Client: I have an 89-residue minibinder against an Actinomycetota protein, the transcription regulator AsnC/Lrp ligand binding domain-containing protein.

The target sequence, possibly a single domain, is: MLTAFVLISADVHSIPETAQAVADIDGVTEVYSCAGDVDVIAKIRVRDHDAIAEVVTNRINRLQGVTHTTTHIAFRSYASKETEAGFSVGE

The starting design is: SVEIKVIEGDGMIILTFKWRGRPMFVVLVLDKGGNIWRVEMYLAAQDINNPKVQRVANEIMDEVEADYERYGEFDFNRIVRIIKKVVDQ

Predicted starting complex, target first:
């Protein structure tokens, strides 16, 4: 499984509708409506890079109100030793 | 000096910044007590295989790891200082 974040700019009058529509897409696990420079953040979990492109290009980008997206792909992580030994915390 | 933008999500803090115009993304994953227990590096899709961007990302993560090993905990302000130090080089 591969994790990515998609940062979404949306037309200001459609942000709540856009966030809901994004949340309904297969592969999107979390959606946040944000204040500031980014309107919606979507966390996606999919099987591979082709599936990332499918979600972004064929689902998110086709939503009415979406004006711009940037996709960030997981590169590297580091966790506390207590959590690795004692299973995930806060999942 | 690099500008780091902070976005608060559910159980996480997102730090966004740029290195030479290239966006980079650090996620601080929080436990139920609000403590950081995992740090994740995300790169823009067009940069994921760029060795120059990879080197900067790895330097940040190496320093975050060394900082954790030294102090026994992750700290928001120290992580922000690490990002600034590496990016501003």
């Amino acid at each position: 499984m591969l994790t990515a974040f998609v940062l979404i700019s949306a037309d200001v009058h459609s942000i709540p509708e856009t966030a809901q529509a994004v949340a309904d897409i297969d592969g999107v696990t979390e959606v946040y409506s944000c204040a500031g420079d980014v309107d919606v953040i979507a966390k996606i979990r999919v099987r591979d890079h082709d599936a990332i492109a499918e979600v972004v290009t064929n689902r998110i980008n086709r939503l009415q109100g979406v004006t711009h997206t940037t996709t960030h792909i997981a590169f590297r992580s580091y966790a506390s030793k207590e959590t690795e030994a004692g299973f995930s915390v806060g999942e | 000096s690099v500008e780091i933008k902070v976005i608060e999500g559910d159980g996480m803090i997102i730090l966004t910044f740029k290195w030479r115009g290239r966006p980079m993304f650090v996620v601080l994953v929080l436990d139920k007590g609000g403590n950081i227990w995992r740090v994740e590096m995300y790169l823009a899709a067009q940069d994921i295989n760029n060795p120059k961007v990879q080197r900067v990302a790895n330097e940040i993560m190496d320093e975050v790891e060394a900082d954790y090993e030294r102090y026994g905990e992750f700290d928001f302000n120290r992580i922000v200082r690490i990002i600034k130090k590496v990016v501003d080089q």

How does it sit?

Consultant: Every structure and outcome here is a computed prediction, with no laboratory measurement behind it. The binder's fourth strand, from Trp37 to Leu43, pairs through backbone hydrogen bonds with the target stretch from Ile73 to Ser80. The binder's sheet covers target Phe5, Tyr32, Ile41 and His72, while its first helix lies over target Phe75, Arg76 and Tyr78.

Client: The first round swaps binder Lys5 to Asn and Phe25 to His. What happens?

Consultant: The pair is predicted to be tolerated, so the starting design remains the current lead. Position 5, on the first strand, loses its salt bridge to target Asp37. On the third strand, the more polar His25 keeps target His72 but lets go of Phe5 and Leu7. The contacts don't explain why these losses cost so little.

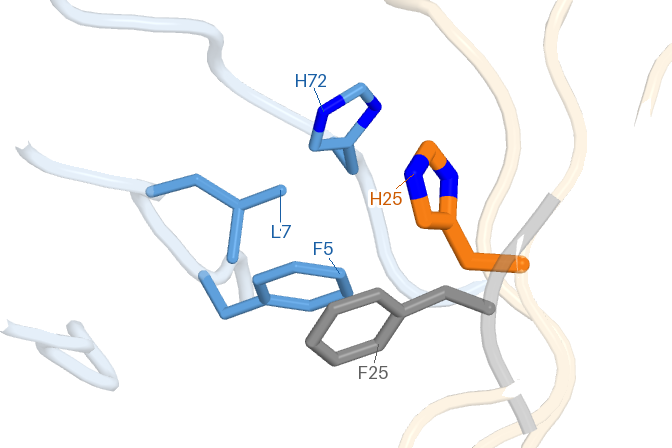
Binder Phe25 to His, with the old side chain gray, the new one orange, and target Phe5, Leu7 and His72 blue. In every panel, a dashed line is a polar contact in that particular model; a bond that most other predictions lack is treated as absent in the text.

Client: What about Pro23 to Gln with Tyr42 to Asn?

Consultant: Predicted binding is about the same, and neither swap is kept. Pro23, on the third strand, only grazes target His72, and glutamine finds no steady partner. On the pairing strand, Asn42 gives up target Thr3 and Phe5 but hydrogen bonds to His72, which may offset the lost ring.

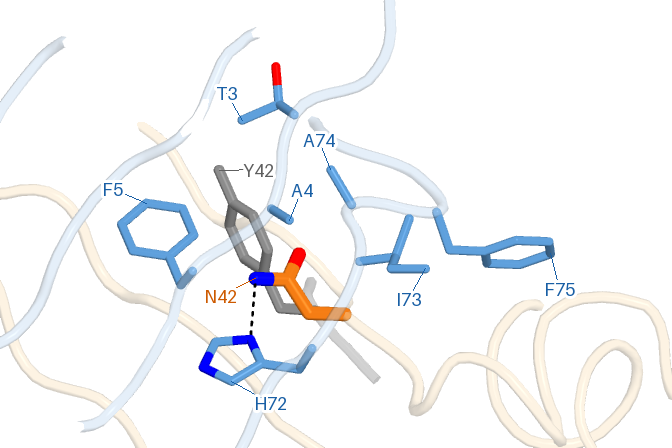
Binder Tyr42 to Asn, with target Thr3, Phe5, His72, Ile73 and Ala74.

Client: And Phe25 to Arg with Glu65 to Asp?

Consultant: This is predicted to impair binding, so the current lead stands. Arg25 hydrogen bonds to target His72 but leaves Phe5 and Leu7. In the helix, the shorter Asp65 hydrogen bonds to target Tyr78 and loses the salt bridge to Arg76. A charge beside a hydrophobic patch may be costly, though either swap could be responsible.

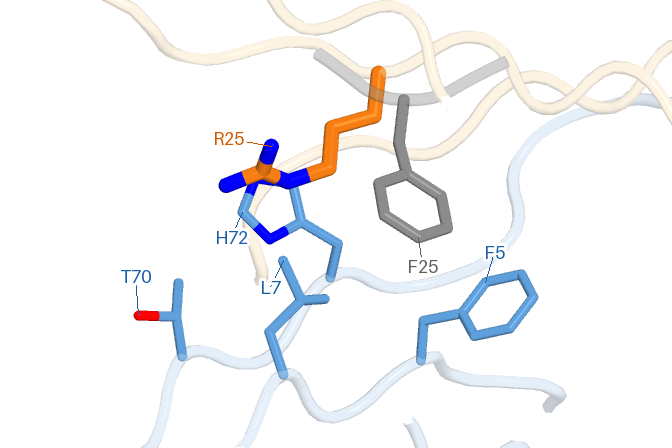
Binder Phe25 to Arg, with target Phe5, Leu7, Thr70 and His72.

Client: How do Phe25 to Tyr and Glu40 to His fare?

Consultant: Together they are predicted to be damaging, and both are dropped. Tyr25 still meets target Phe5, Leu7 and His72, and His40, on the pairing strand, still rests against target Ser77. The contacts offer no explanation, although burying a hydroxyl or removing a negative charge might matter.

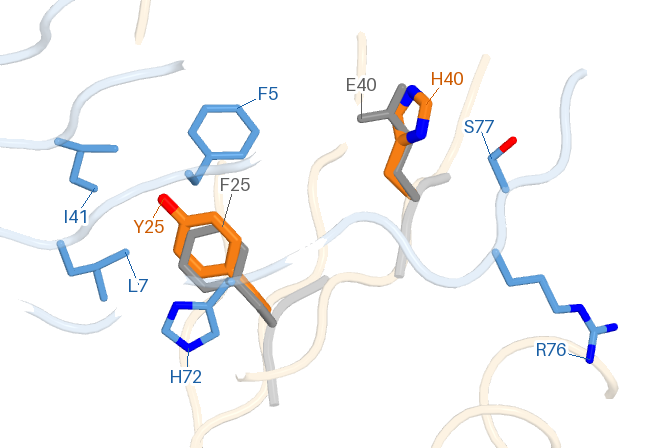
Binder Phe25 to Tyr and Glu40 to His, with target Phe5, Leu7, His72 and Ser77.

Client: What about Trp37 to Ser with Tyr71 to His?

Consultant: They are predicted to be tolerated, with no change of lead. Ser37 loses the large ring's contact with target Ala79 and Thr83 but keeps the backbone pairing with Ser80, which may be what counts at this end of the strand. Binder position 71, in the helix, has no steady target contact either way.

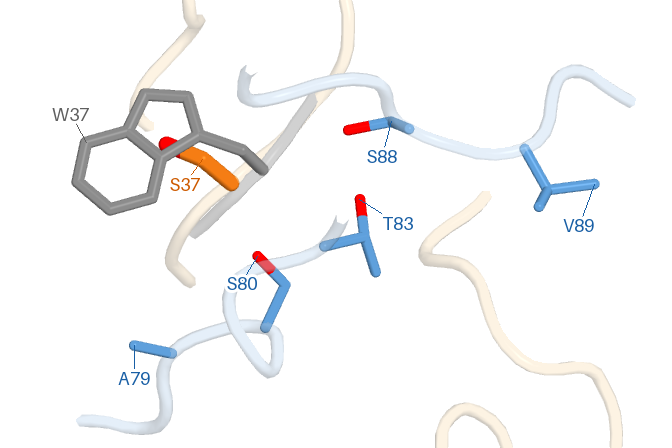
Binder Trp37 to Ser, with target Ala79, Ser80 and Thr83.

Client: And Leu43 to Tyr with Gln54 to Trp?

Consultant: The prediction hardly moves, so neither carries forward. Both larger residues, one on the pairing strand and one in the helix, still touch target Phe75, and Tyr43 keeps its backbone bond to target Ile73. Binder Ile48 shifts from those target residues to His49, so the bulk may simply rearrange the packing.

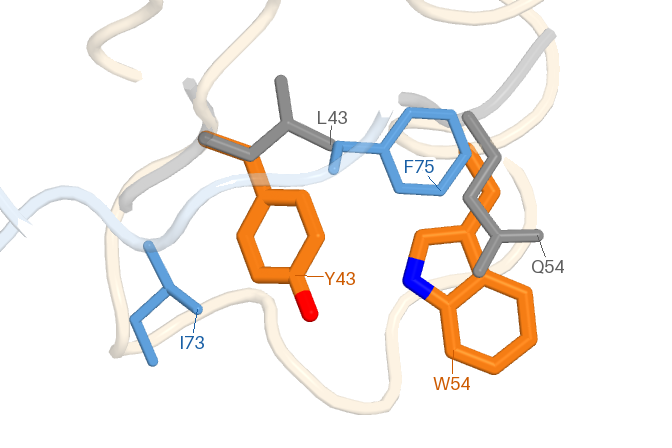
Binder Leu43 to Tyr and Gln54 to Trp, with target Ile73 and Phe75.

Client: What comes of Ile14 to Phe with Ala45 to Tyr?

Consultant: This round is predicted to improve binding and becomes the current lead. On the second strand, Phe14 keeps target Ile41 and adds Phe5 and Tyr32, while binder Met12 leaves target Phe5. In the loop after the pairing strand, Tyr45 retains target Ile73 and the backbone bond to Thr71, and now also lies against that threonine. Both rings plausibly cover more surface, but their shares can't be separated.

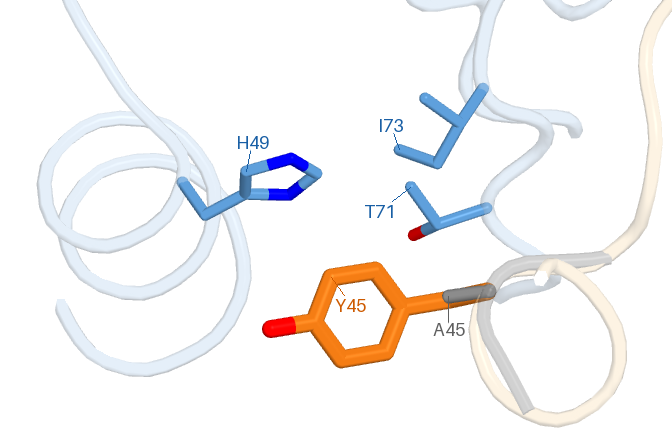
Binder Ala45 to Tyr, with target His49, Thr71 and Ile73.

Client: From there, what about Val27 to Phe and Gln54 to Met?

Consultant: They are predicted to impair binding and are set aside. Position 27, on the third strand, still touches target Phe5, and position 54 still touches target Phe75. Binder Ile48 loses that Phe75 contact, though binder Tyr45 gains a hydrogen bond to target His49. Crowding around target Phe5 is one possible cause.

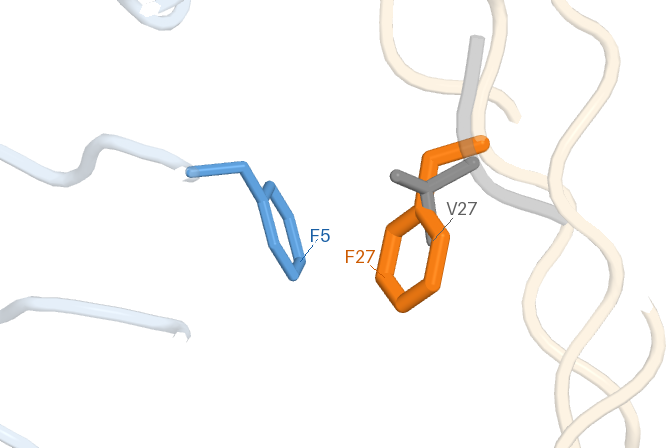
Binder Val27 to Phe, with target Phe5.

Client: And Gly9 to Leu with Phe25 to Leu?

Consultant: The combination is predicted to be advantageous, and both swaps join the current lead. On the first strand, Gly9 scarcely reaches target Tyr32, whereas leucine sets a hydrophobic side chain against its ring. Leu25 keeps target Phe5 and His72 but releases Leu7. Binder Met12 regains target Phe5 as binder Phe14 leaves target Tyr32, so the gain may reflect a better fit across the sheet.

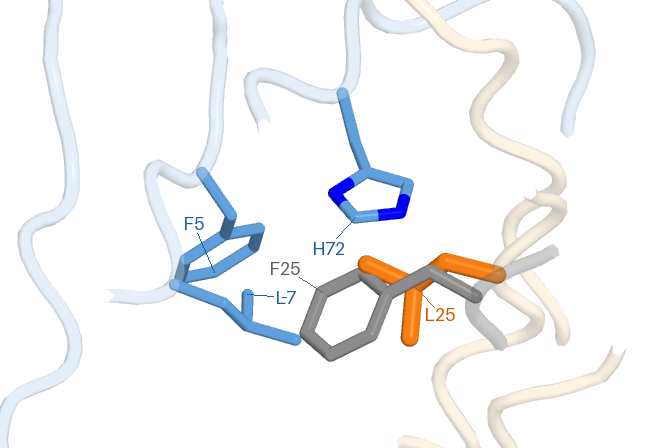
Binder Phe25 to Leu, with target Phe5, Leu7 and His72.

Client: How about Leu9 to Phe with Asn58 to Asp?

Consultant: That pair is predicted to be damaging, so it isn't kept. Phe9 still contacts target Tyr32. In the helix, Asp58 turns a hydrogen bond with target Arg76 into a salt bridge, and binder Met12 loses target Phe5. The ring may fit less well, or another acid beside binder Asp62 and Glu65 may be unfavorable.

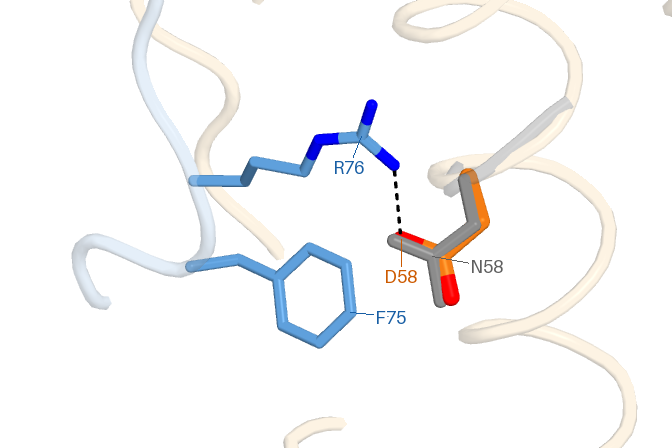
Binder Asn58 to Asp, with target Phe75 and Arg76.

Client: What do Tyr45 to Leu and Phe74 to Ile do?

Consultant: They are predicted to be tolerated, and the current lead stays. In that lead, Tyr45 also reaches target His49 and Ile52; leucine keeps just Ile73 and the backbone bond to Thr71. Binder Phe74, in a loop, covers target Tyr78, Ala79 and Ser80, while isoleucine merely brushes Ser80. Neither ring appears essential here.

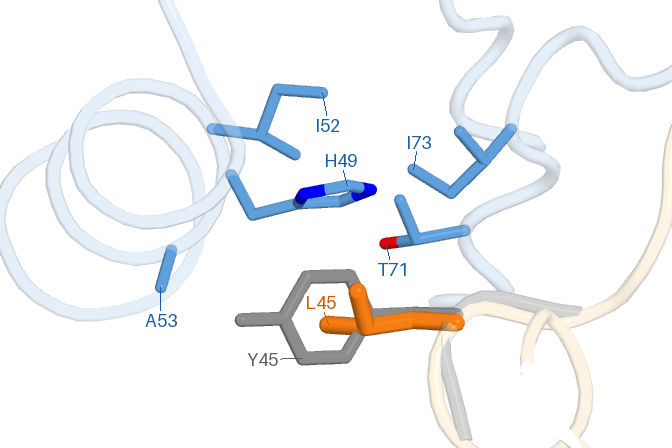
Binder Tyr45 to Leu, with target His49, Ile52, Thr71 and Ile73.

Client: And Asp31 to Ile with Asn58 to Trp?

Consultant: No real change in binding is predicted, so neither is adopted. Position 31, on the third strand, goes from no steady contact to skimming target Thr83. Trp58 loses asparagine's hydrogen bonds to target Arg76 but lies against both Arg76 and Phe75, perhaps an even trade.

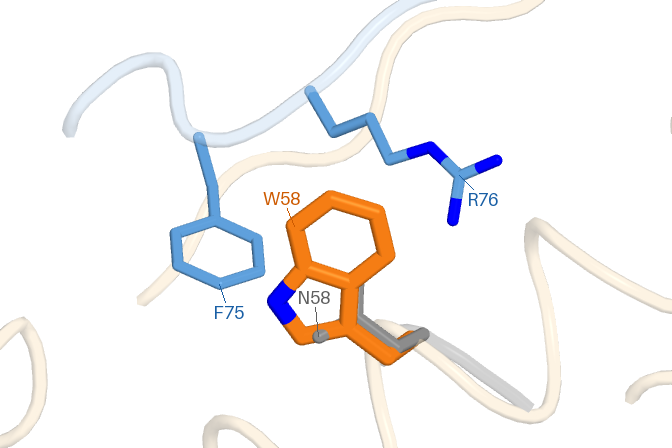
Binder Asn58 to Trp, with target Phe75 and Arg76.

Client: What about Tyr42 to Phe with Gln54 to Asp?

Consultant: This round is predicted to be neutral, leaving the current lead in place. Phe42 meets target Phe5, His72, Ile73 and Ala74 just as tyrosine does, suggesting the hydroxyl is dispensable. Asp54 stays against target Phe75, although binder Ile48 loses touch with that ring.

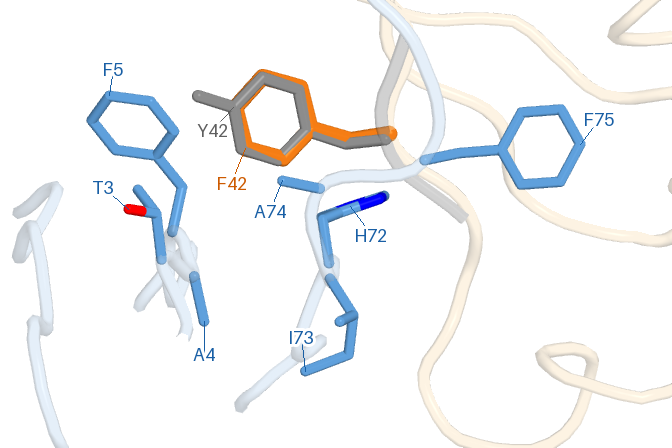
Binder Tyr42 to Phe, with target Phe5, His72, Ile73 and Ala74.

Client: How do Asp31 to Tyr and Glu65 to Ser compare?

Consultant: They come out level in predicted binding and aren't retained. Tyr31 newly reaches target Thr83 and hydrogen bonds to it. Ser65 keeps target Tyr78 but loses the salt bridge to Arg76. The effects may cancel, or both may be small.

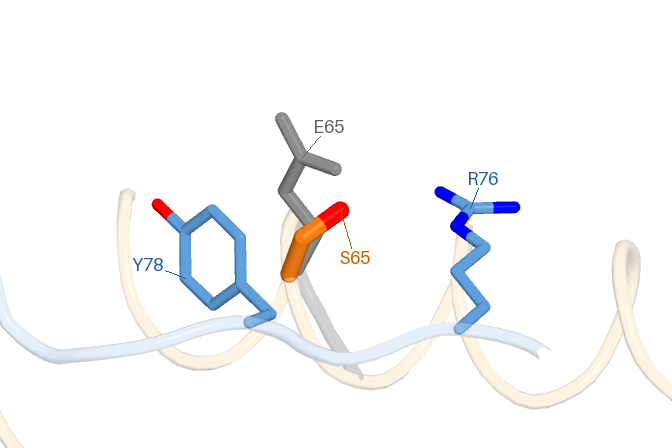
Binder Glu65 to Ser, with target Arg76 and Tyr78.

Client: And Ile48 to Val with Glu65 to Gln?

Consultant: These are predicted to be tolerated, without displacing the current lead. The shorter Val48, in the loop before the helix, holds target Ile73 but loses Phe75. Uncharged Gln65 stays on target Tyr78 without bridging to Arg76, which suggests that this salt bridge is optional.

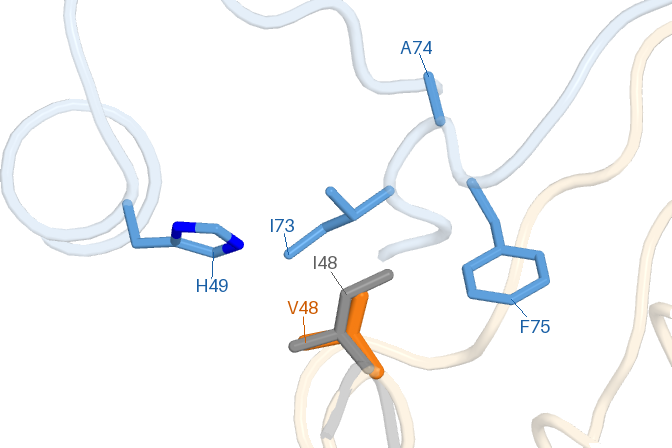
Binder Ile48 to Val, with target Ile73 and Phe75.

Client: What happens with Trp37 to Ser and Glu69 to Asp?

Consultant: Binding is expected to stay much the same, so the current lead continues. Ser37 again keeps the backbone bond to target Ser80 while losing Ala79 and Thr83. In the helix, Asp69 preserves the hydrogen bond to target Tyr78 but drops the salt bridge to Lys81, presumably for lack of reach.

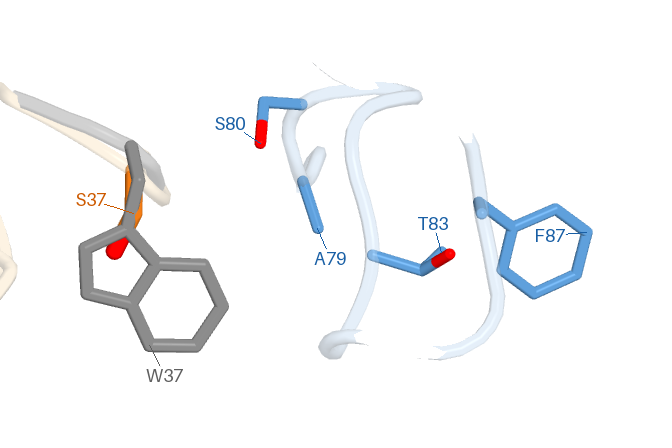
Binder Trp37 to Ser, with target Ala79, Ser80, Thr83 and Phe87.

Client: And Ile7 to Val with Tyr42 to Thr?

Consultant: The pair is predicted to be tolerated but isn't carried forward. On the first strand, Ile7 sits against target Val38 and Ile41, while valine only grazes Cys34 and Ile41. Thr42 loses target Phe5 and keeps His72, Ile73 and Ala74. Both replacements favor strands, which may soften the loss.

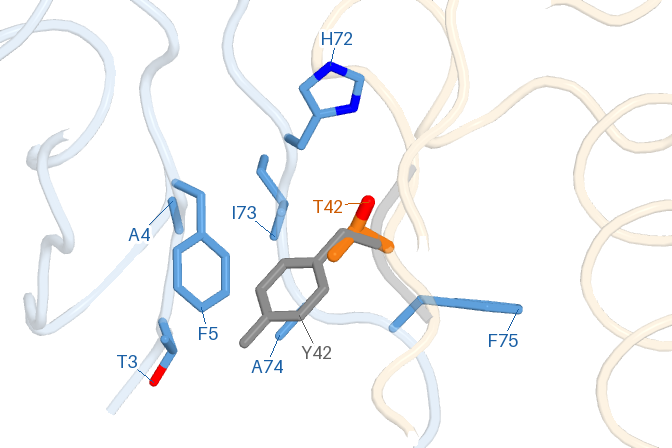
Binder Tyr42 to Thr, with target Phe5, His72, Ile73 and Ala74.

Client: What about Met41 to Trp with Met61 to Asp?

Consultant: They are predicted to impair binding, and both methionines stay. Trp41 keeps its backbone bonds, but its side chain contacts target Arg76 instead of Phe75. In the helix, Asp61 gains a salt bridge to target Arg76 and loses Ser77, while binder Asn58 loses its backbone hydrogen bond with that arginine. Bulk or charge may disturb the place where strand and helix meet the target.

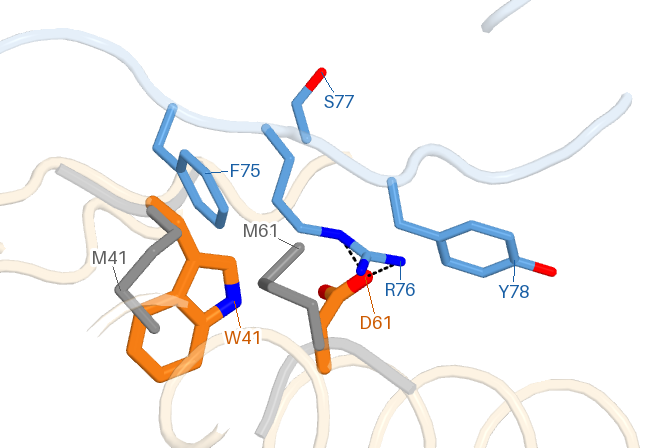
Binder Met41 to Trp and Met61 to Asp, with target Phe75, Arg76, Ser77 and Tyr78.

Client: And Ile48 to Tyr with Glu65 to Leu?

Consultant: They are predicted to make little difference, so the current lead holds. Tyr48 keeps target Ile73 and Phe75 and adds His49. Leu65 gives up the salt bridge to target Arg76 but still touches Tyr78, a reasonable partner for a hydrophobic side chain.

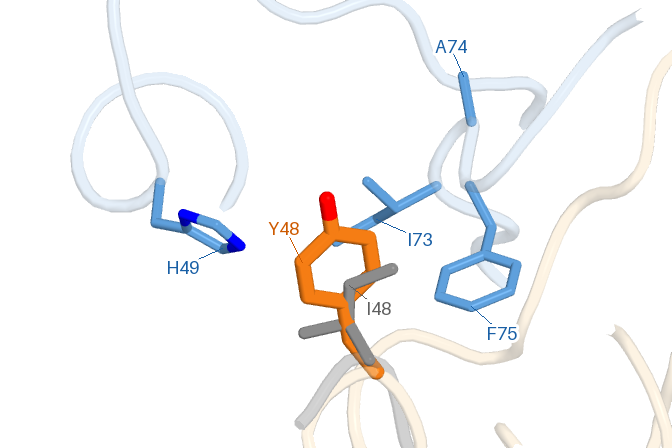
Binder Ile48 to Tyr, with target His49, Ile73 and Phe75.

Client: Which design ranks highest overall?

Consultant: The one combining Gly9 to Leu, Ile14 to Phe, Phe25 to Leu and Ala45 to Tyr. It is predicted to bind far better than the start, and its interface is modelled with confidence.

Its sequence is: SVEIKVIELDGMIFLTFKWRGRPMLVVLVLDKGGNIWRVEMYLAYQDINNPKVQRVANEIMDEVEADYERYGEFDFNRIVRIIKKVVDQ

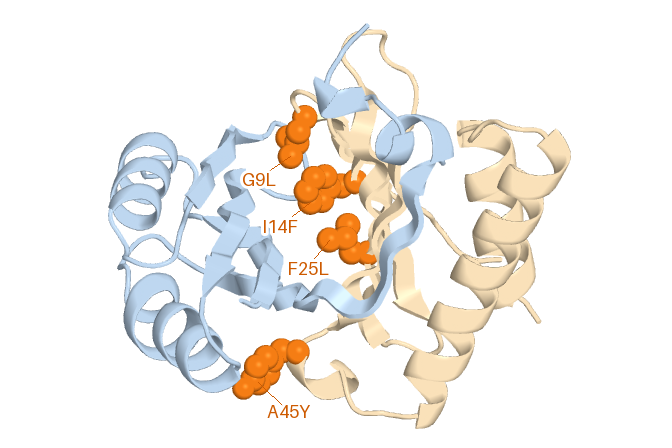
The whole final complex, with the target pale blue, the binder pale orange, and side chains that differ from the start as orange spheres.

Client: So what does this target want from a binder?

Consultant: The predictions favor a strand whose backbone pairs with the target through binder positions 37, 39, 41 and 43, extended by loop position 45. Side chains at 37 and 42 can shrink with little effect.

Across the sheet, they favor fitted hydrophobic cover: Leu9 on target Tyr32, Phe14 on target Phe5 and Ile41, and Leu25 on target Phe5 and His72. Tyrosine or leucine suits position 45, beside target Ile73. Around target Phe75 and Arg76, they favor flexible, nonpolar Met41 and Met61, with binder Asp62 supplying a salt bridge that no round changes. Binder position 65 accepts serine, glutamine or leucine, all still touching target Tyr78.

The binder swaps to be wary of are arginine or tyrosine at 25, bulky rings at 9, 27 or 41, histidine at 40, and aspartate at 58, 61 or 65. Each comes paired with another swap, so individual blame is uncertain. Overall, the predictions favor snug hydrophobic contact around an intact strand pairing over extra salt bridges to target Arg76.